# Side-chain edits in a minibinder against a RidA family protein

The target was a RidA family protein from Dikarya.

Target sequence: MPEYTLTHDAPAPLPGIAVKAGGFLYTSGSVGMRPDGTMVSGTVQDRTRQVLANLRAVVEASGYTLGHTVKATCYLSDLERDFEAFNDVWKEVMPNPKPARTCIGVARLPAGGTDVEIELVLYKD

Starting binder sequence: DKEAQRLLDEIFEKNPGLSPEVRKSIVRLYNMVREQKGEEAGKEFLRFVIAFLKQRRAKLEREGRGNKYSEKEQKAIGIVIAVFAQSLLFN

Folding the sequences together gives this model.
Amino acid sequence: MPEYTLTHDAPAPLPGIAVKAGGFLYTSGSVGMRPDGTMVSGTVQDRTRQVLANLRAVVEASGYTLGHTVKATCYLSDLERDFEAFNDVWKEVMPNPKPARTCIGVARLPAGGTDVEIELVLYKD
Amino acid sequence: DKEAQRLLDEIFEKNPGLSPEVRKSIVRLYNMVREQKGEEAGKEFLRFVIAFLKQRRAKLEREGRGNKYSEKEQKAIGIVIAVFAQSLLFN
């Protein structure tokens, strides 16, 4: 059984949002929701910064850092419009070496049709 | 719901170091989950918060820090709790 339903000892996986298996950590997809439950308004850059801040907090609570990322999958609801702006934030925030990355356009994202969502796979020994 | 109120009371009694902002977020997120996904989902959210904050308190204890979270830690706690609420709302 994956460890996503197990105990509350630190550093435990976070059920439903970070699943640990064999040195790998798998995150749920994250959107630009602030801690109070509201979506960040403004630019796709602002939402991307919040998405990455959210992912950073989740992976660190699980005992990882963004630097452990081995694969990222990024979803944009308007790839043509937003790819350059998204990439600017990605380059700013994600540490080197950069992970393997897929970034694709999708018809729609959940959470009221947000425009960016990211999921990560991380590894450490 | 009496069980939900008991869980909320436990959270705030056992975690005096939470900032006012994090406390407000917990209540707001609980209400959002309850309203959109029902009372059992709301209680699932509160149980996650209890378990997560127990982990955070254990860390403070190991570090000899009493019950004081830094501003950065308050933000991270708020974010993780919100990401769990997101998972209940959108899965």
């Amino acid at each position: 059984m994956p460890e996503y339903t197990l105990t509350h000892d630190a550093p435990a996986p976070l059920p439903g949002i970070a699943v640990k298996a064999g040195g790998f950590l798998y995150t749920s997809g994250s959107v630009g929701m602030r801690p109070d439950g509201t979506m960040v308004s403004g630019t796709v850059q602002d939402r991307t910064r919040q998405v990455l801040a959210n992912l950073r907090a989740v992976v660190e609570a699980s005992g990882y850092t963004l630097g452990h990322t081995v694969k990222a999958t990024c979803y944009l609801s308007d790839l043509e419009r937003d790819f350059e702006a998204f990439n600017d934030v990605w380059k700013e925030v994600m540490p080197n070496p950069k992970p393997a990355r897929t970034c694709i356009g999708v018809a729609r994202l959940p959470a009221g049709g947000t425009d960016v969502e990211i999921e990560l796979v991380l590894y450490k020994d | 719901d009496k069980e939900a109120q008991r869980l909320l009371d436990e959270i705030f009694e056992k975690n005096p170091g939470l900032s006012p902002e994090v406390r407000k977020s917990i209540v707001r997120l609980y209400n959002m989950v309850r309203e959109q996904k029902g009372e059992e989902a709301g209680k699932e959210f509160l149980r996650f918060v209890i378990a997560f904050l127990k982990q955070r308190r254990a860390k403070l204890e190991r570090e000899g820090r009493g019950n004081k979270y830094s501003e950065k830690e308050q933000k991270a706690i708020g974010i993780v709790i919100a990401v769990f609420a997101q998972s209940l709302l959108f899965n």

All structures and binding outcomes were computed rather than measured.

## Helix 4 and the contacts around target Asp36

The first design combined Ser25Met, Arg28Ala and Val80Lys. In the starting binder, Ser25 grazed target Pro35 and Asp36, Arg28 hydrogen-bonded to the Asp36 backbone, and Val80 rested on target Ala57. With these edits installed, the binder was predicted to be far inferior. No reliable pose emerged, leaving the cause uncertain, although burying a charge at position 80 may have been costly.

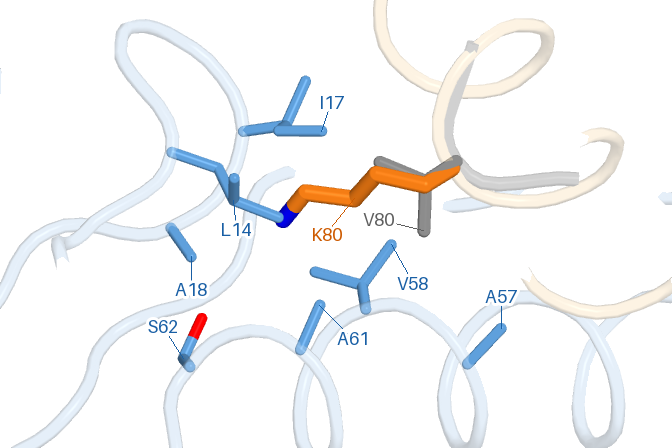
Val80Lys overlaid on the starting pose near target Ile17, Ala57 and Val58, with the old side chain gray, the new one orange and target residues blue. Here and below, any dashes link polar atoms that lie close in one sampled model; the text follows the consensus of the predictions, so the two can differ.

The next design applied Gln5Glu and Phe84Tyr to the starting binder, where Gln5 had no persistent contact and Phe84 lay against target Ile17. Predicted affinity improved, and this design became the baseline. Tyr84 still met Ile17, preserving the aromatic contact while adding a hydroxyl, and Glu5 stayed off the interface. These contacts did not explain the gain.

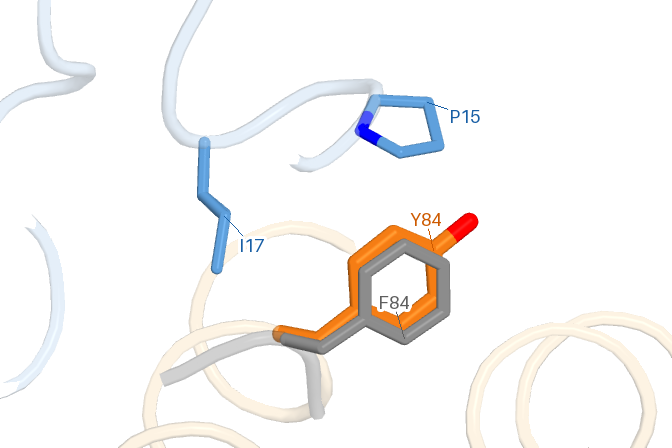
Phe84Tyr beside target Pro15 and Ile17.

Met32Ser and Arg56Glu replaced a methionine lying on target Gly37 and an arginine brushing target Ala61. The pair disfavored binding in the model and was dropped. Neither new residue held a contact; binder Gln55 gained a hydrogen bond to the Ala61 backbone, while Gln86 lost its bond to target Val31. Serine was probably too short to reach Gly37.

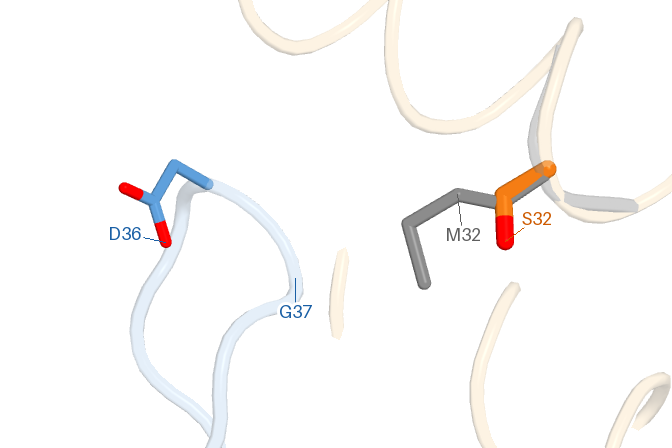
Met32Ser near target Asp36 and Gly37.

Arg28Gly and Leu29Phe altered an arginine resting on target Asp36 and a leucine skimming the surrounding loop. The computed outcome was a large loss of binding. Phe29 reached target Gly37, but Gly28 made no contact, binder Met32 left Gly37, and Gln86 lost its hydrogen bonds to target Gly29 and Val31. Glycine may have loosened helix 2, or the ring may have crowded the loop.

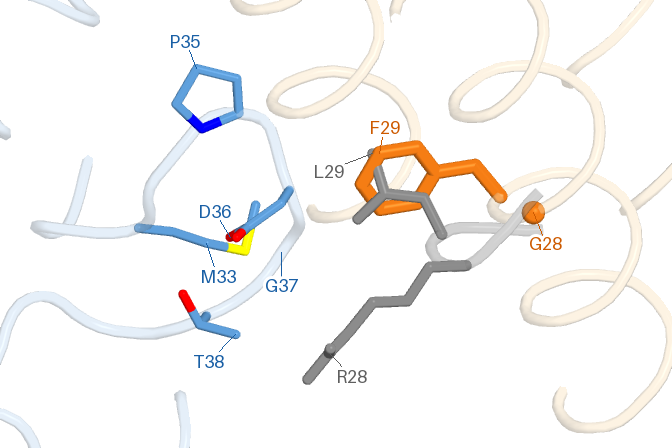
Leu29Phe and Arg28Gly beside target Pro35, Asp36 and Gly37.

Leu29Lys and Ala82Glu changed that same leucine and an alanine seated on target Pro35. Predicted affinity fell far below the baseline, and the binder could not be placed with confidence. Charged groups were plausibly ill suited to the nonpolar surface of target Met33 and Pro35.

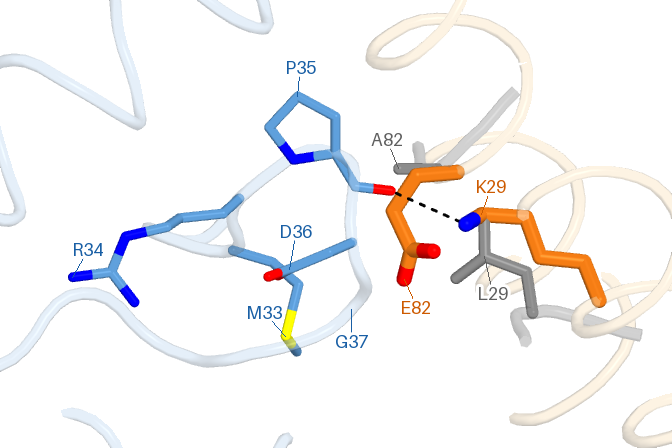
Ala82Glu and Leu29Lys near the target loop from Met33 to Gly37.

## The target helix and its neighboring loops

Arg56Gln, Glu61Lys and Ile79Pro came together. Binder Arg56 had brushed target Ala61, Glu61 had no partner, and Ile79 had touched target Pro35, Asn54 and Ala57. The edits were predicted to leave binding about unchanged and were not adopted. Pro79 kept the isoleucine's partners, suggesting that a compact ring sufficed, while Gln56 and Lys61 made no lasting contact.

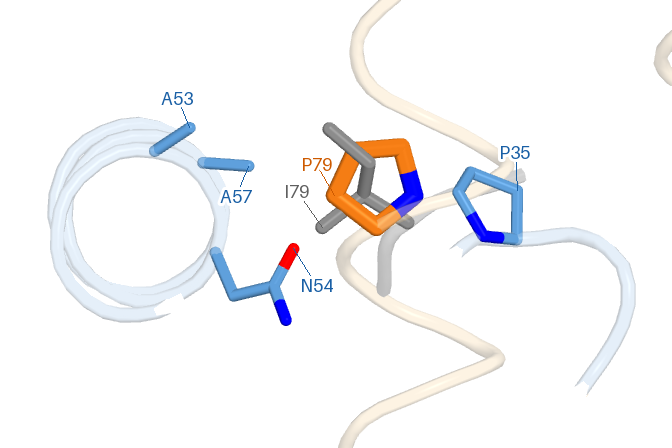
Ile79Pro among target Pro35, Asn54 and Ala57.

Arg28Val, Leu29Phe and Val83Ala changed the pair facing the target's Asp36 loop and a valine nestled among target Ile17, Asn54 and Val58. The resulting binder was modelled as far inferior. Phe29 spread across the loop, but Val28 only grazed Asp36 and Ala83 retained only Ile17. An underfilled hydrophobic site at position 83 was one possible cause; binder Met32 also lost target Gly37, as in the earlier Phe29 design.

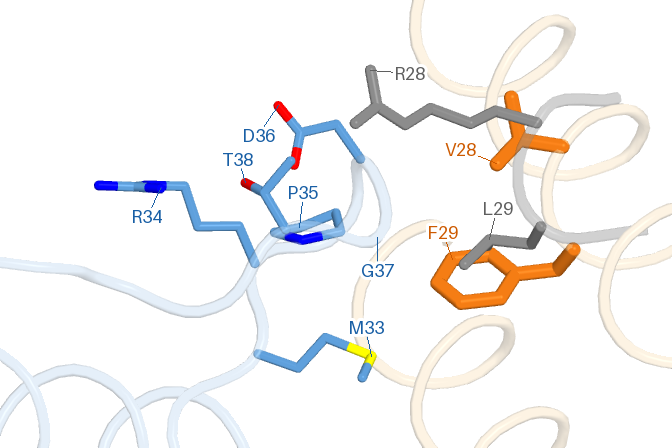
Leu29Phe and Arg28Val beside target Met33, Pro35, Asp36 and Gly37.

Met32Leu, Phe48Val and Phe52Ile replaced the methionine on target Gly37 and the phenylalanines on target Leu14, of which Phe48 also met target Pro15. Predicted affinity declined sharply. Leu32 scarcely reached Gly37, and Val48 and Ile52 lost steady contact with the target. The shorter side chains apparently could not span the gap.

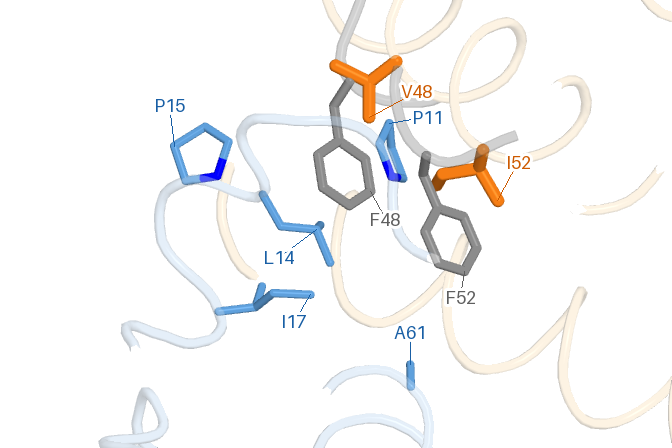
Phe48Val and Phe52Ile near target Leu14 and Pro15.

Ser25His, Gln55Ile and Gln86His followed. Ser25 had grazed target Pro35 and Asp36, Gln55 had skimmed target Ala12 to Leu14, and Gln86 had hydrogen-bonded to the backbone of target Gly29 and Val31. The edits had a roughly neutral influence on predicted binding, and the baseline stood. His86 lost those bonds but stayed against target Val31 and Met33, while Ile55 made no contact. Closer packing of His25 on Pro35 and Asp36 may have compensated.

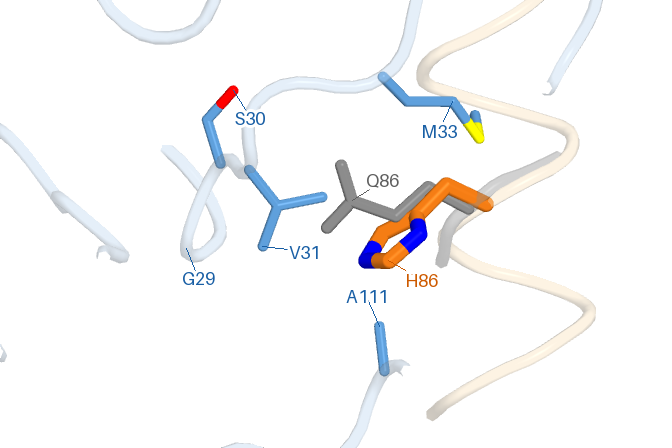
Gln86His beside target Gly29, Val31 and Met33.

## The surface around target Pro35

Lys75Glu, Ile79Lys and Ala82Leu all lay in helix 4. Lys75 had no steady partner, Ile79 touched target Pro35, Asn54 and Ala57, and Ala82 met only Pro35. The computed outcome was a gain in binding, and this design became the baseline. Leu82 covered target Met33, Arg34 and Pro35, Lys79 lay along target Ala53, Asn54 and Ala57, and Glu75 remained free. Binder Ser25 also gained a hydrogen bond to the Pro35 backbone. Leucine plausibly filled space that alanine had left open, although its effect was not isolated.

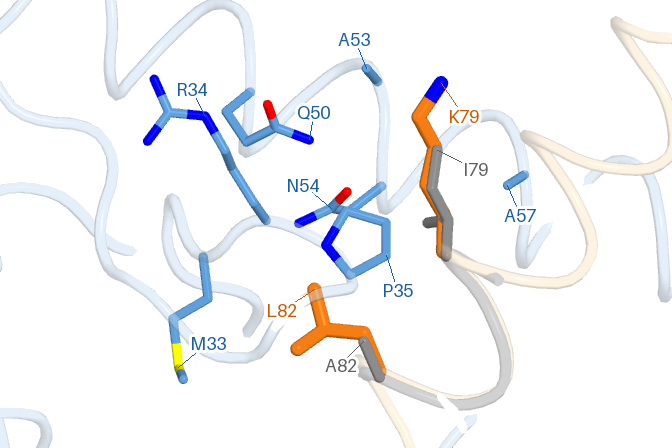
Ile79Lys and Ala82Leu near target Met33, Pro35, Ala53 and Asn54.

Leu29Tyr and Met32Ser replaced a leucine in glancing contact with target Pro35 and Gly37 and the methionine on Gly37. Predicted affinity fell steeply from the new baseline. Tyr29 hydrogen-bonded to the backbone of Pro35 and Gly37, but Ser32 lost contact and binder Gln86 lost its bond to target Gly29. The new bonds apparently did not repay these losses.

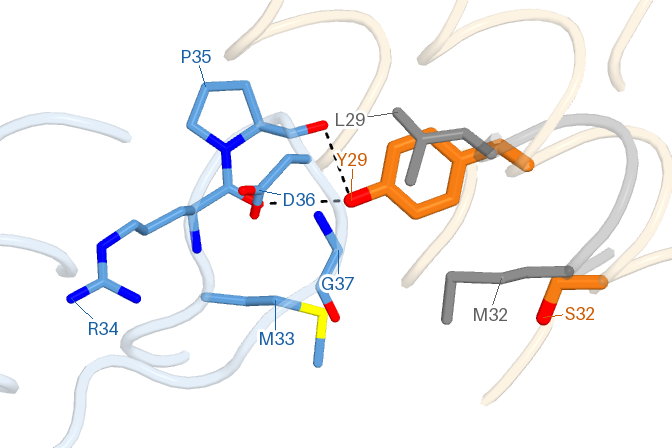
Leu29Tyr and Met32Ser beside target Pro35 and Gly37.

Lys79Leu and Phe90Leu changed the lysine on target Ala53, Asn54 and Ala57 and a ring lying on target Pro110 and Ala111. The pair was predicted to weaken binding. Leu79 exchanged Asn54 for target Pro35, and Leu90 kept only Ala111. Loss of the aromatic contact with proline was a plausible cause, though either edit could have contributed.

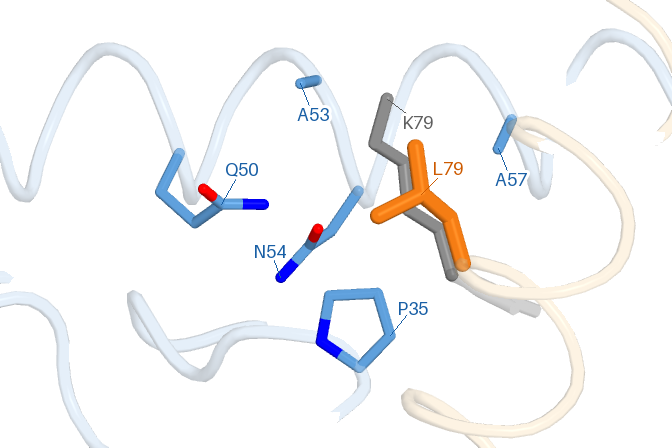
Lys79Leu among target Pro35, Ala53, Asn54 and Ala57.

Arg28Ser, Gly78Asn and Leu82Ile came next. Arg28 and Gly78 had lightly touched target Asp36 and Pro35, respectively, and Leu82 had covered target Met33 to Pro35. This binder was expected to be far inferior. Ser28 made no contact, Asn78 pressed on Pro35, and Ile82 kept the leucine's partners. The contacts did not account for so large a decline.

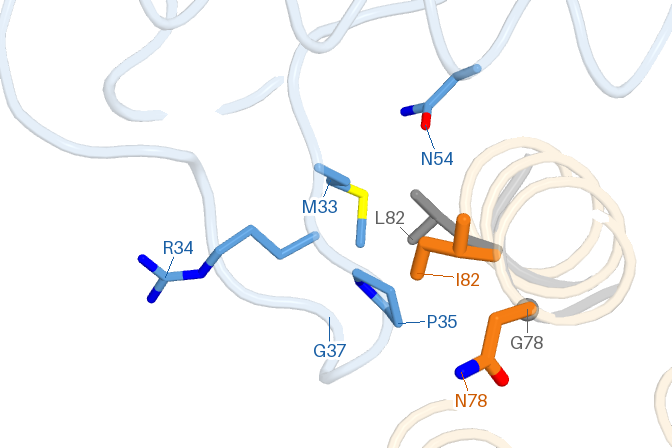
Leu82Ile and Gly78Asn beside target Met33, Arg34 and Pro35.

## The loops bearing target Val31 and Leu14

Leu82Pro, Gln86Met and Phe90Met replaced the leucine on target Met33 to Pro35, the glutamine bonded to target Gly29 and Val31, and the ring on target Pro110 and Ala111. Predicted affinity declined greatly. The pose shifted, Pro82 retained only Pro35, Met86 met target Met33 without the backbone bonds, and Met90 lay on Val31 and Pro110. Proline may have distorted helix 4, compounding the loss of the glutamine's amide.

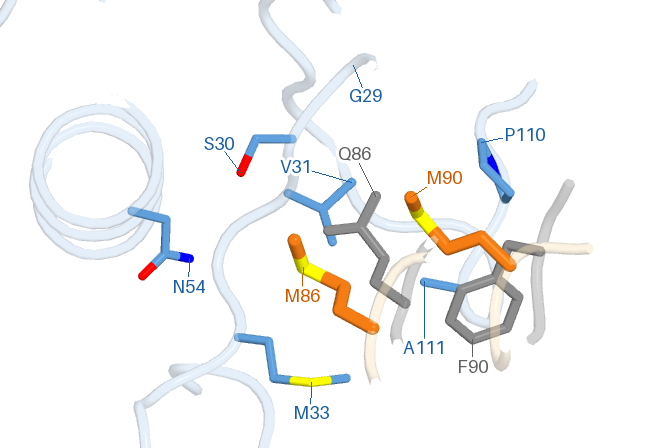
Gln86Met and Phe90Met near target Gly29, Val31, Met33 and Pro110.

Ser25Leu and Gln55Met changed a serine hydrogen-bonded to the target's Pro35 backbone and a glutamine resting on target Ala12. The edits strongly disfavored binding in the model, which gave no dependable pose. Because the earlier His25 design had been tolerated, bulk alone was an unconvincing explanation; the serine's bond may have mattered more in this baseline.

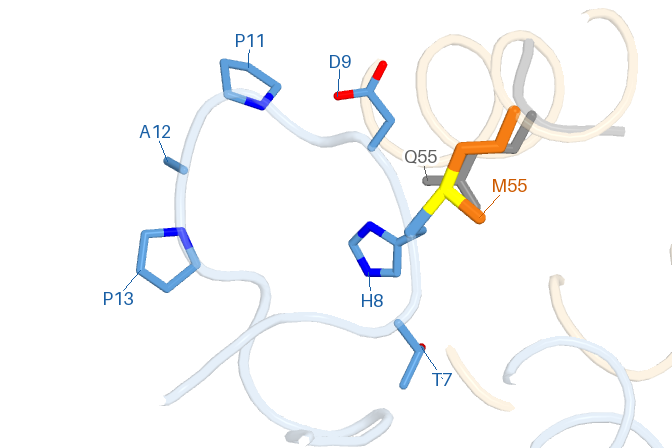
Gln55Met near target Pro11, Ala12 and Pro13.

Leu82Ile and Ser87Thr altered the leucine on target Met33 to Pro35 and a serine skimming target Gly16 and Ile17. The computed outcome was a loss of binding. Ile82 kept the same partners and Thr87 reached target Pro15, but binder Phe48 and Phe52 both left target Leu14. Beta-branched residues suit helices less well and may have changed how the binder sat.

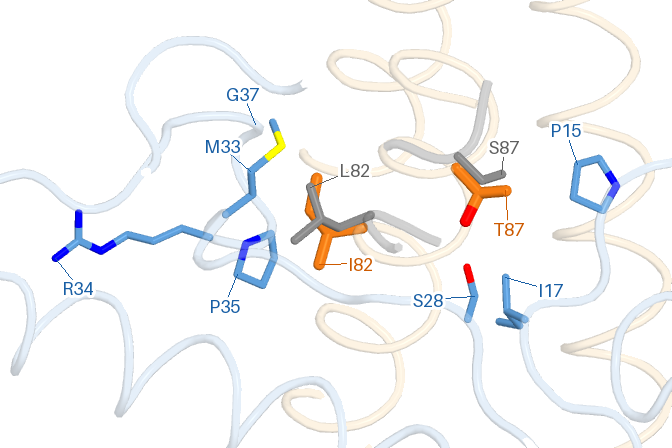
Leu82Ile and Ser87Thr near target Pro15, Ile17, Met33 and Pro35.

## The interface as a whole

The best design carried Gln5Glu, Lys75Glu, Ile79Lys, Ala82Leu and Phe84Tyr. It was predicted to bind far better than the starting binder, through a confidently modelled interface.

Final sequence: DKEAERLLDEIFEKNPGLSPEVRKSIVRLYNMVREQKGEEAGKEFLRFVIAFLKQRRAKLEREGRGNKYSEKEQEAIGKVILVYAQSLLFN

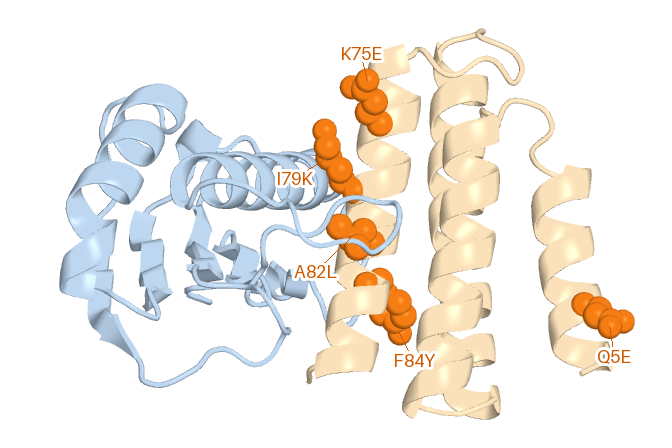
The final complex, with the target pale blue, the binder pale orange and the side chains that differ from the start as orange spheres.

The predictions favored an interface carried by binder helix 4, although grouped edits made each preference an inference. They favored leucine at 82 over target Met33 to Pro35, valines at 80 and 83 against the target helix, and aromatic rings at 84 and 90 on target Ile17 and Pro110, respectively. Gln86 supplied hydrogen bonds to the target backbone, though histidine was tolerated in one combination. Position 79 accepted varied side chains, with lysine in the best design.

On the flanking helices, the predictions favored serine at 25, a long methionine at 32 reaching target Gly37, and phenylalanines at 48 and 52 on target Leu14. They disfavored designs that shortened these nonpolar side chains, introduced charge at 29, 80 or 82, placed a ring at 29, replaced Arg28, or put isoleucine or proline at 82.